The binder covers a patch of a Streptomyces aldo/keto reductase made of short helices, neighbouring loops and a little strand, where exposed leucines and phenylalanines lie among arginines and aspartates. All structures and effects on binding here come from computation, and none has been measured.

The target sequence: MSSASRAGTSRGGVTPGHPVSVLQTEYSLAGRGVEDKILPTCRELGIGFVARGPLSRGLLGGQILADEDLATDDLRRFLPRFEPADLAVNGAIVARLGEVALEKGCSTAQLALAWLVAQGVVPIPGSQTRRDFEENAAALHVDLTPADLARIEAFAPPGAFAGERFRAGLMHLVEDE

The starting binder, 63 residues long: SRLLRKLKKLLAESEEVKREFQQFAEERKESANEETREMQRSMEEDMEEDISMLKRLVELYSR

Predicted structure:
Amino acid sequence: MSSASRAGTSRGGVTPGHPVSVLQTEYSLAGRGVEDKILPTCRELGIGFVARGPLSRGLLGGQILADEDLATDDLRRFLPRFEPADLAVNGAIVARLGEVALEKGCSTAQLALAWLVAQGVVPIPGSQTRRDFEENAAALHVDLTPADLARIEAFAPPGAFAGERFRAGLMHLVEDE
Amino acid sequence: SRLLRKLKKLLAESEEVKREFQQFAEERKESANEETREMQRSMEEDMEEDISMLKRLVELYSR
């Protein structure tokens, strides 16, 4: 008996044979829309979930808390979450997450990645600097207790972050019902 | 089907967002350094991955 939770194979149930599949789409503390229908459906069907954009282009890294932290020509200014008013809201949330990270002895980015692992998904950190790759791999060793997860949830519940990532993706399929 | 129509609409919207971003980046091309060009490539790759996934879903549900 395989350790269930893999695409295409039902754990302990009788299911018609289906192709193994993995869904890869945006998911982070800053973009939790998939939790409504997409993620539960993946769990029900045994479809693997890979979280793309887990640090929201650096927003969840704790280094960009306000408009002055972005260069004038930074391309992230195209993104709604990085507009000055939205970034002010988002930076305050990230600062609170940073307090939890400090207490856990990890970086804010590591906290955000560990949170995704706790949701049962596989995060794929974007192509940041090479130094960030090593830091991101270390997130696998961050242990989040139920109390930690409750604090993170209190600071960053679904819908707390202002601004959409992009208009695209499976989230709009769910929301347009 | 209704699902297929939604997927095609999302695909078209995703392609439009990518074009809008490309224009946004083009307007800032003169000030771009290597770090900015890497950011552009990475953001376009994310958009292309979304588009690719939607194309696969459209193909799957068209059968």

The binder presents two helices. The first runs from the target's L173 past F78 to L75, and the second returns from L75, over R57, R52 and R165, to L170. Each trial modifies the running best and is compared with it.

The first trial is L3M, near the start of the first helix, where the leucine only grazes the target's L173. With L3M introduced, the predicted affinity holds about steady. The methionine finds no lasting contact, which suggests that this position lies too far out on the rim to matter much. The starting design stays.

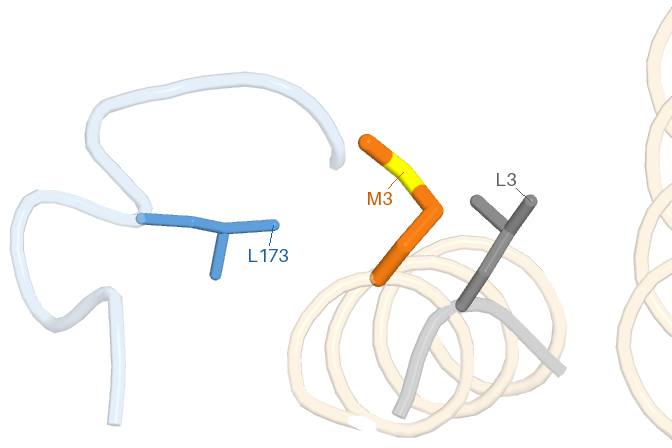
L3M beside the target's L173, with the old side chain gray, the new one orange and target residues blue. Each close-up shows one of several predicted models, with close polar atoms joined by dashes; the text counts only contacts that most of the models share.

Next, D46S and E49P go into the second helix together. The aspartate forms a salt bridge with the target's R57, and the glutamate lies against its R52. When you put this pair into the binder, predicted affinity falls. The serine merely brushes those arginines, and the proline has no stable partner. Losing acids beside a basic patch could be responsible, as could a proline straining the helix. Neither replacement is kept.

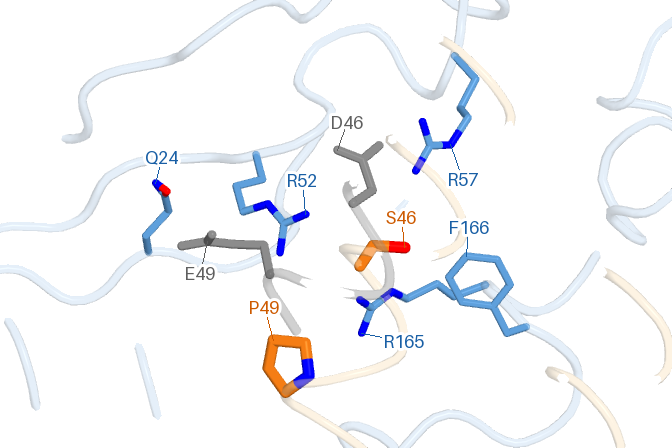
D46S and E49P with the target's R52, R57, R165 and F166.

L10I changes a first-helix leucine that rests on the target's H172 and L173. After L10I, the binder is expected to bind tighter. Isoleucine keeps the same partners, while the binder's D50 gains a hydrogen bond to the backbone of the target's L170. Branching closer to the main chain may let this end of the binder seat better. This becomes the running best.

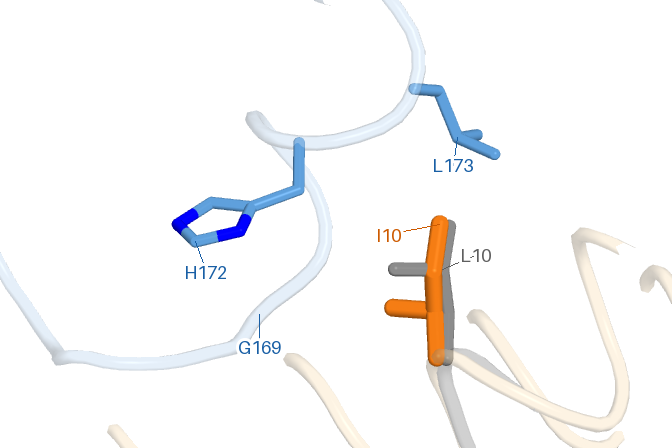
L10I with the target's G169, H172 and L173, the old binder laid onto the new pose.

M39Q replaces a second-helix methionine lying along the target's R76. With M39Q introduced, the computed affinity is about unchanged. The glutamine hydrogen-bonds to the target's D74 and the backbone of L75, and leans on L75, but the binder's D50 loses its backbone hydrogen bond. Gains and losses may cancel, and the running best stands.

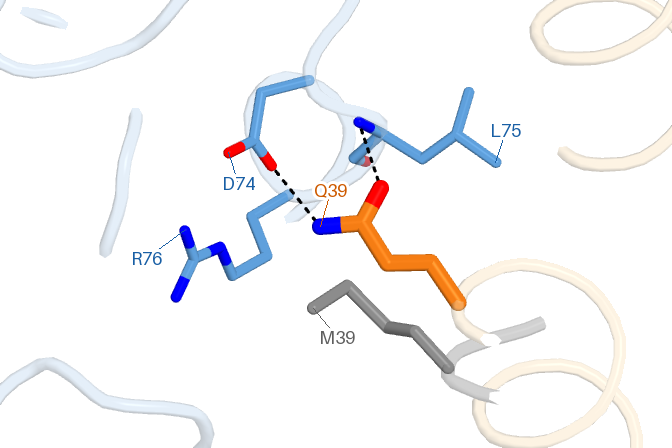
M39Q with the target's D74, L75 and R76.

E20W alters a first-helix glutamate that both lies against the target's F78 and forms a salt bridge with its R167. When you put E20W into the binder, predicted affinity drops sharply. Tryptophan still reaches F78, but the salt bridge is gone and the binder shifts, with its I10, V17 and D50 all losing contacts. The missing charge, the added bulk or both could be behind this. The glutamate stays.

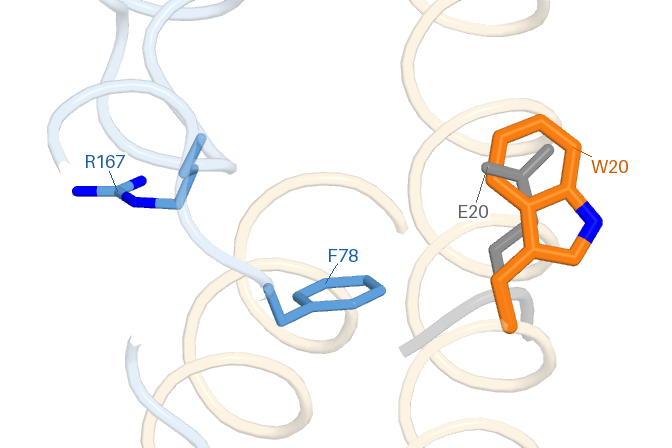
E20W with the target's F78 and R167.

S14P changes a first-helix serine that hydrogen-bonds to the backbone of the target's G169. After S14P, the binder is predicted to bind more loosely. Proline makes no steady contact, and the binder's I10, E49 and D50 lose interactions too. With neither a hydroxyl nor a backbone NH, proline cannot donate a hydrogen bond and may also distort the helix. It is not kept.

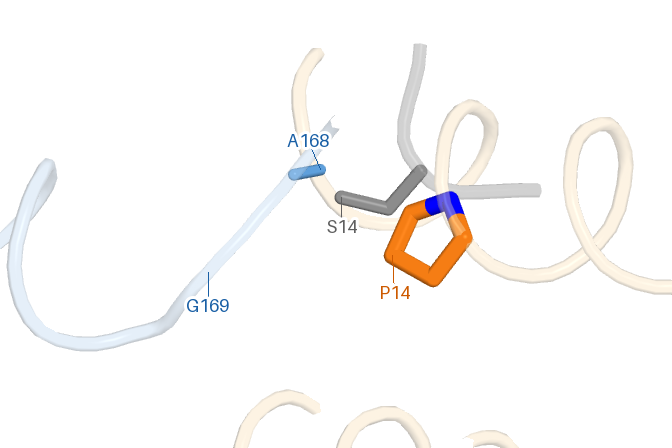
S14P with the target's A168 and G169.

The next trial combines E20R with T36E. The binder's E20 engages the target's F78 and R167, while T36, on the second helix, sits against the target's L75. With both introduced, the predicted affinity falls steeply. The new side chains hardly reach F78 and L75, and the binder moves: its L7 and I10 leave the target's L173, while its E49 pairs with the target's R165 and R167. An arginine facing an arginine and an acid facing a leucine are both plausible causes, which this trial cannot separate. Both are discarded.

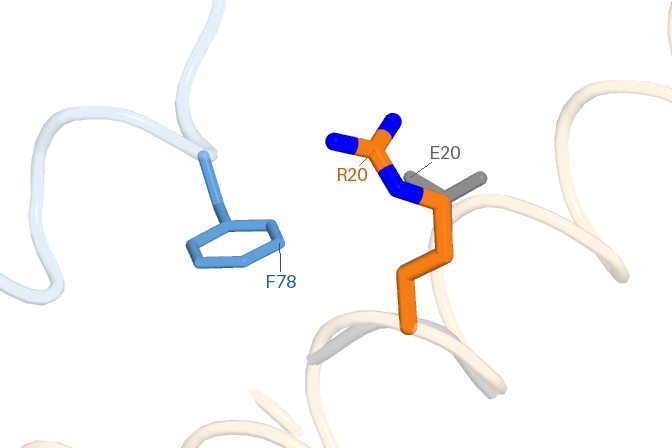
E20R with the target's F78, the old binder laid onto the new pose.

M43I sits in the middle of the second helix, where methionine touches the target's R57, L75 and L79. When you put M43I into the binder, predicted affinity rises. Isoleucine stays against R57 and L79 and picks up no new partner, so the contacts alone do not explain the gain. Its compact, stiffer shape may suit this spot. The running best now carries L10I and M43I.

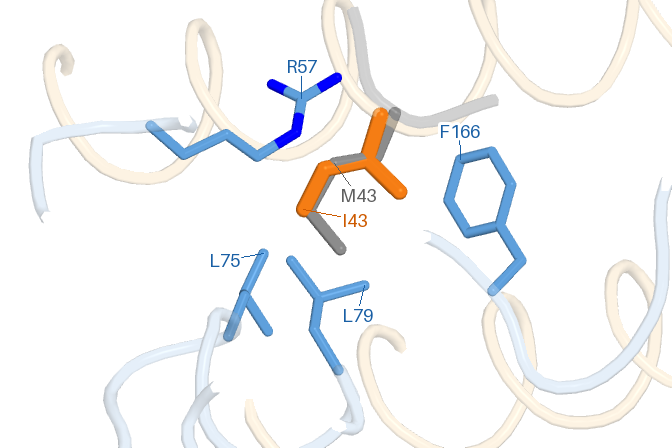
M43I with the target's R57, L75, L79 and F166.

E20M returns to the glutamate lying between the target's F78 and R167. After E20M, the binder is expected to bind far more loosely. Methionine keeps the contact with F78 but loses the salt bridge, and the binder's V17 also leaves R167. Since this slim side chain does badly just as tryptophan does, the missing negative charge is the likeliest common cause. E20 is retained.

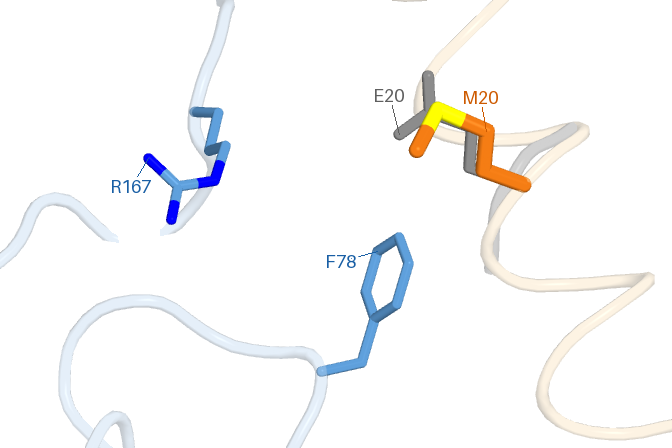
E20M with the target's F78 and R167.

I10V shortens the isoleucine that now contacts the target's G169, H172 and L173. With I10V introduced, the modelled affinity stays about level. Valine touches only L173, which the binder's L54 now reaches as well. Valine and isoleucine both branch at the beta carbon, unlike the original leucine, so that shape may count for more here than length. The isoleucine remains.

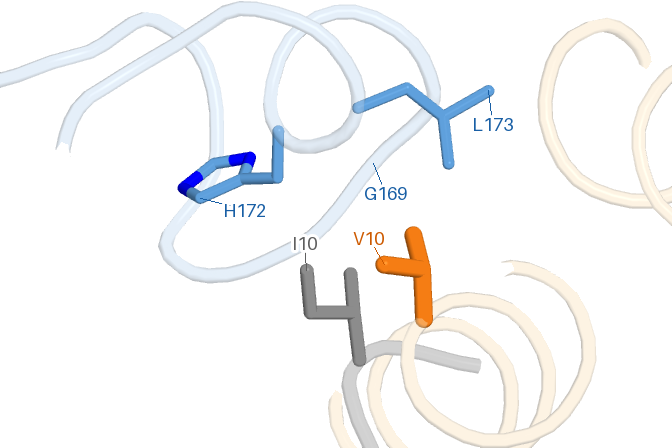
I10V with the target's G169, H172 and L173.

I43L exchanges the isoleucine against the target's R57 and L79 for its isomer. When you put I43L into the binder, predicted affinity falls. Leucine has the same partners, so the contacts again offer no explanation. With isoleucine ahead of both methionine and leucine, the preference seems to be for a particular shape, beyond simple hydrophobicity. I43 stays.

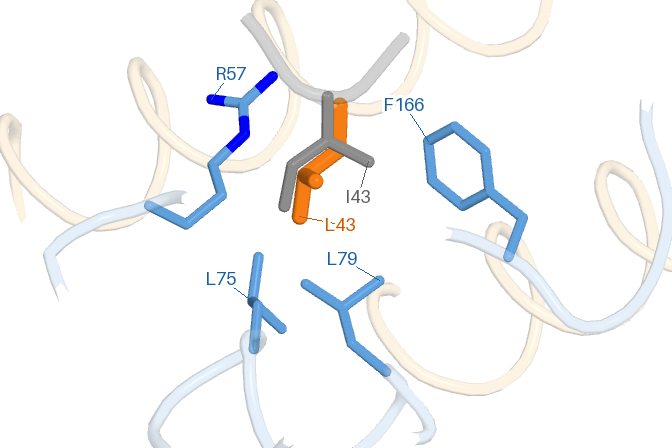
I43L with the target's R57, L75, L79 and F166.

E49L replaces the second-helix glutamate that lies along the target's R52 and forms a salt bridge with it. After E49L, the binder is predicted to bind much as before. Leucine still rests on R52, though the binder's D50 and M53 lose their packing against the target's L170. This salt bridge appears dispensable, perhaps because the arginine's aliphatic stem also accepts a nonpolar neighbour. The running best is unchanged.

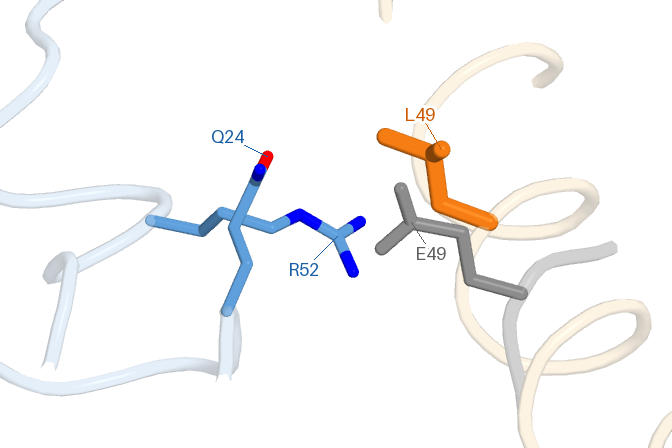
E49L with the target's Q24 and R52.

S42Y and D50V are then made together in the second helix. The serine hydrogen-bonds to the target's R57 through both side chain and backbone. The aspartate forms a salt bridge with the target's R165, touches L170 and hydrogen-bonds to its backbone. With the pair introduced, the computed affinity drops a long way. Tyrosine still lies on R57 and valine on L170, but the polar bonds are gone, and the binder's K6, I10 and I43 lose contacts. Nonpolar contact seems a poor substitute at one or both positions, and neither replacement is carried forward.

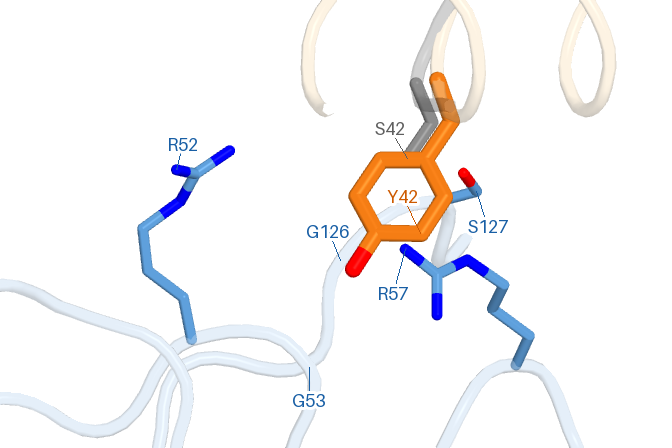
S42Y with the target's R52, G53, R57, G126 and S127.

F21I changes the first-helix phenylalanine that rests on the target's L75 and F78. When you put F21I into the binder, predicted affinity falls steeply. No reliable placement of the binder emerges, so new contacts cannot be read. The smaller isoleucine probably cannot span those hydrophobic side chains as the ring does. The phenylalanine stays.

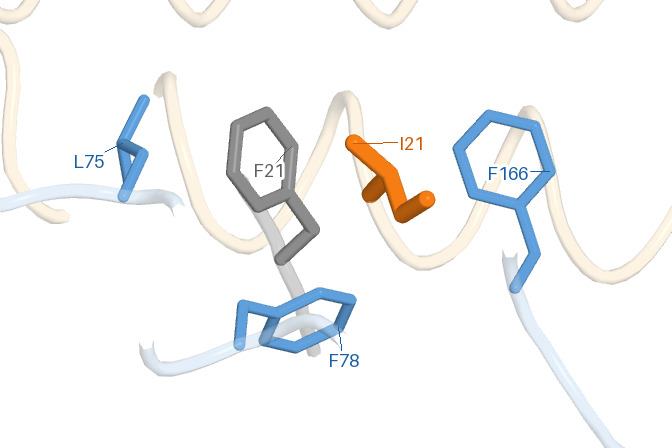
F21I with the target's L75, F78 and F166.

R28E reverses a charge near the end of the first helix, where arginine lies against the target's D73. After R28E, the binder is expected to bind far more loosely, and its position on the target becomes uncertain. Repulsion between the new glutamate and D73 is a reasonable guess, though there is no dependable structure to check it against. R28 is kept.

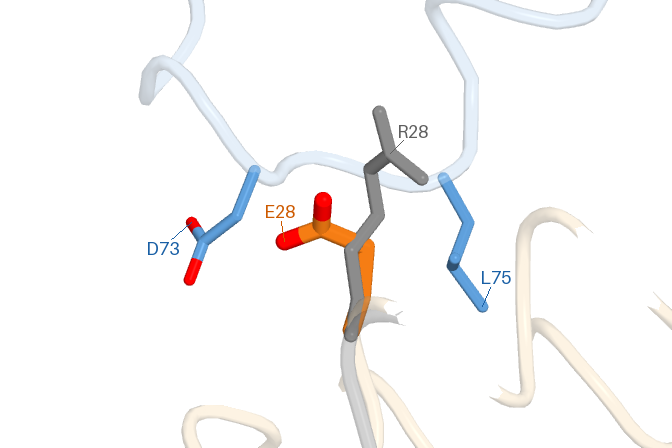
R28E with the target's D73 and L75, the variant laid onto the earlier design's pose.

F21K puts a lysine in place of the ring that meets the target's L75 and F78. With F21K introduced, the predicted affinity falls sharply, again without a trustworthy binding mode. Like isoleucine, lysine lacks the broad aromatic face, and its charge would probably be costly among hydrophobic neighbours. It is set aside.

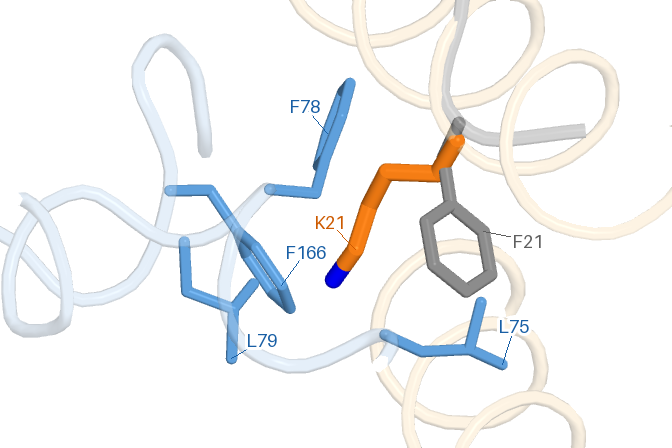
F21K with the target's L75, F78, L79 and F166, the variant laid onto the earlier design's pose.

F21L tries leucine for the same phenylalanine against the target's L75 and F78. When you put F21L into the binder, predicted affinity drops heavily, and the binder cannot be placed with any certainty. Since even leucine does not stand in for it, the position seems to need the ring's size or flatness. Other aromatics are untested, and F21 remains.

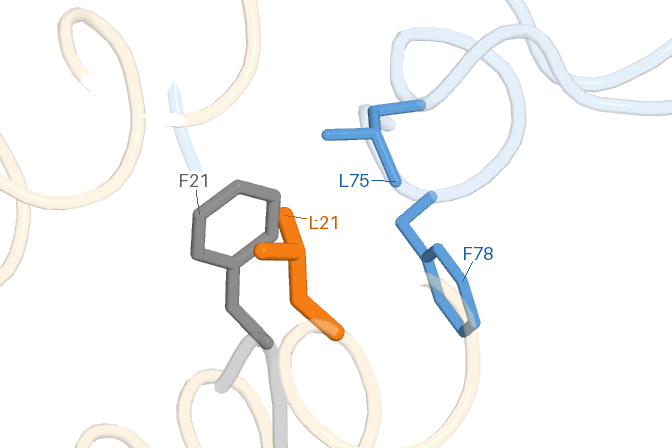
F21L with the target's L75 and F78.

L7I is now paired with M39Q. The first-helix leucine touches the target's L173, and the methionine lies along its R76. After these replacements, the binder is predicted to bind tighter. I7 stays on the target's L173, joined by the binder's L54, while Q39 again leans on the target's L75 and hydrogen-bonds to its backbone and to D74. M39Q alone made little difference, but that was before M43I, and L7I is untested alone, so the credit cannot be assigned. Both enter the running best.

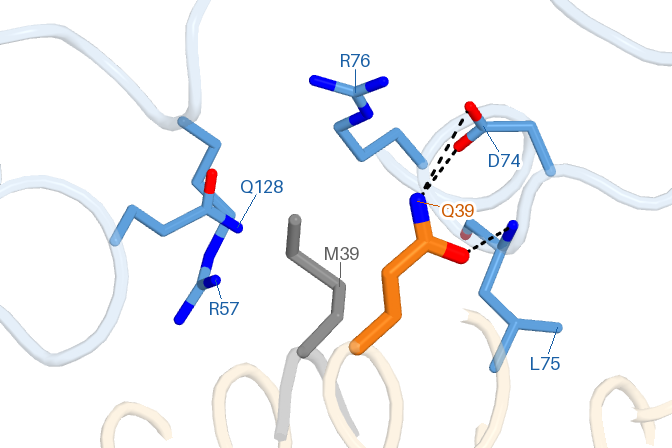
M39Q with the target's R57, D74, L75, R76 and Q128.

M53V shortens a methionine toward the end of the second helix that touches the target's L170. With M53V introduced, the predicted affinity holds about steady. Valine still reaches L170, so a modest hydrophobic side chain appears sufficient. The methionine stays.

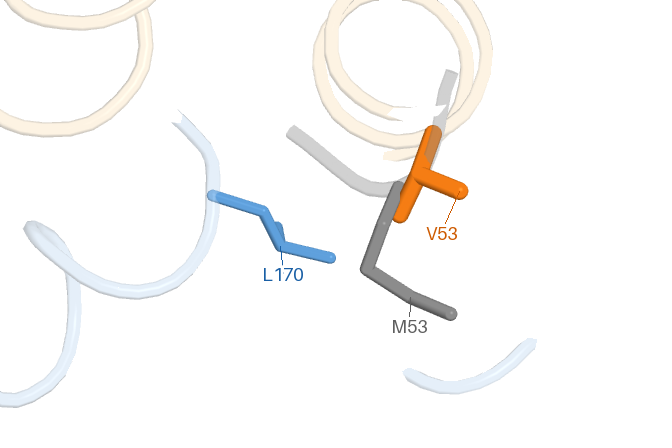
M53V with the target's L170.

The best design overall carries L7I, L10I, M39Q and M43I. It is predicted to bind far better than the start, and its interface is modelled with confidence.

Its sequence: SRLLRKIKKILAESEEVKREFQQFAEERKESANEETREQQRSIEEDMEEDISMLKRLVELYSR

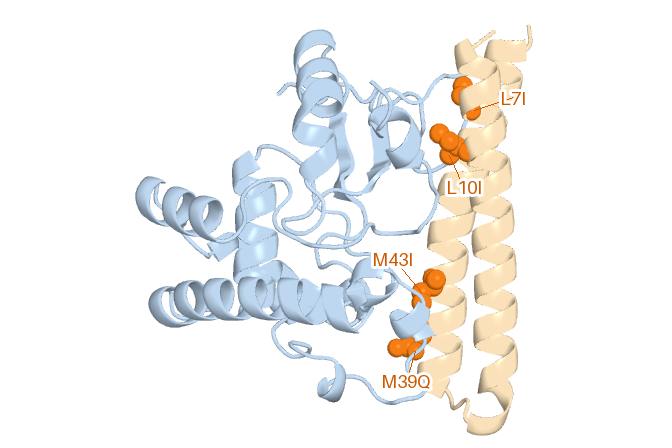
The final complex, with the target pale blue, the binder pale orange and the side chains that differ from the start as orange spheres.

For this target, the predictions favor a hydrophobic centre bordered by well-placed polar groups. The binder's F21 should keep its ring against the target's L75 and F78, and the neighbouring V17, F24 and M47 also cover F78, although they are not varied here. Isoleucine is the preferred side chain at binder position 43, against the target's R57 and L79. Around the target's L173, the predictions favor isoleucine or valine at binder position 10, and I7 is favored together with Q39, whose amide bonds to the target's D74 and L75 backbone.

Among the polar positions, the clearest preferences are for the binder's E20, paired with the target's R167, and for its R28 beside the target's D73. The binder's S14 is worth keeping as a small hydrogen-bond donor to the target's G169 backbone. The binder's S42, D46 and D50 meet the target's arginine cluster of R52, R57 and R165 and are best left as they are, though each is tested only in a pair. Binder positions 3, 49 and 53 allow some latitude. The predictions argue against proline in the contacting helices, an aliphatic or charged side chain at 21, an acid at 28, and giving up the negative charge at 20 for hydrophobic contact.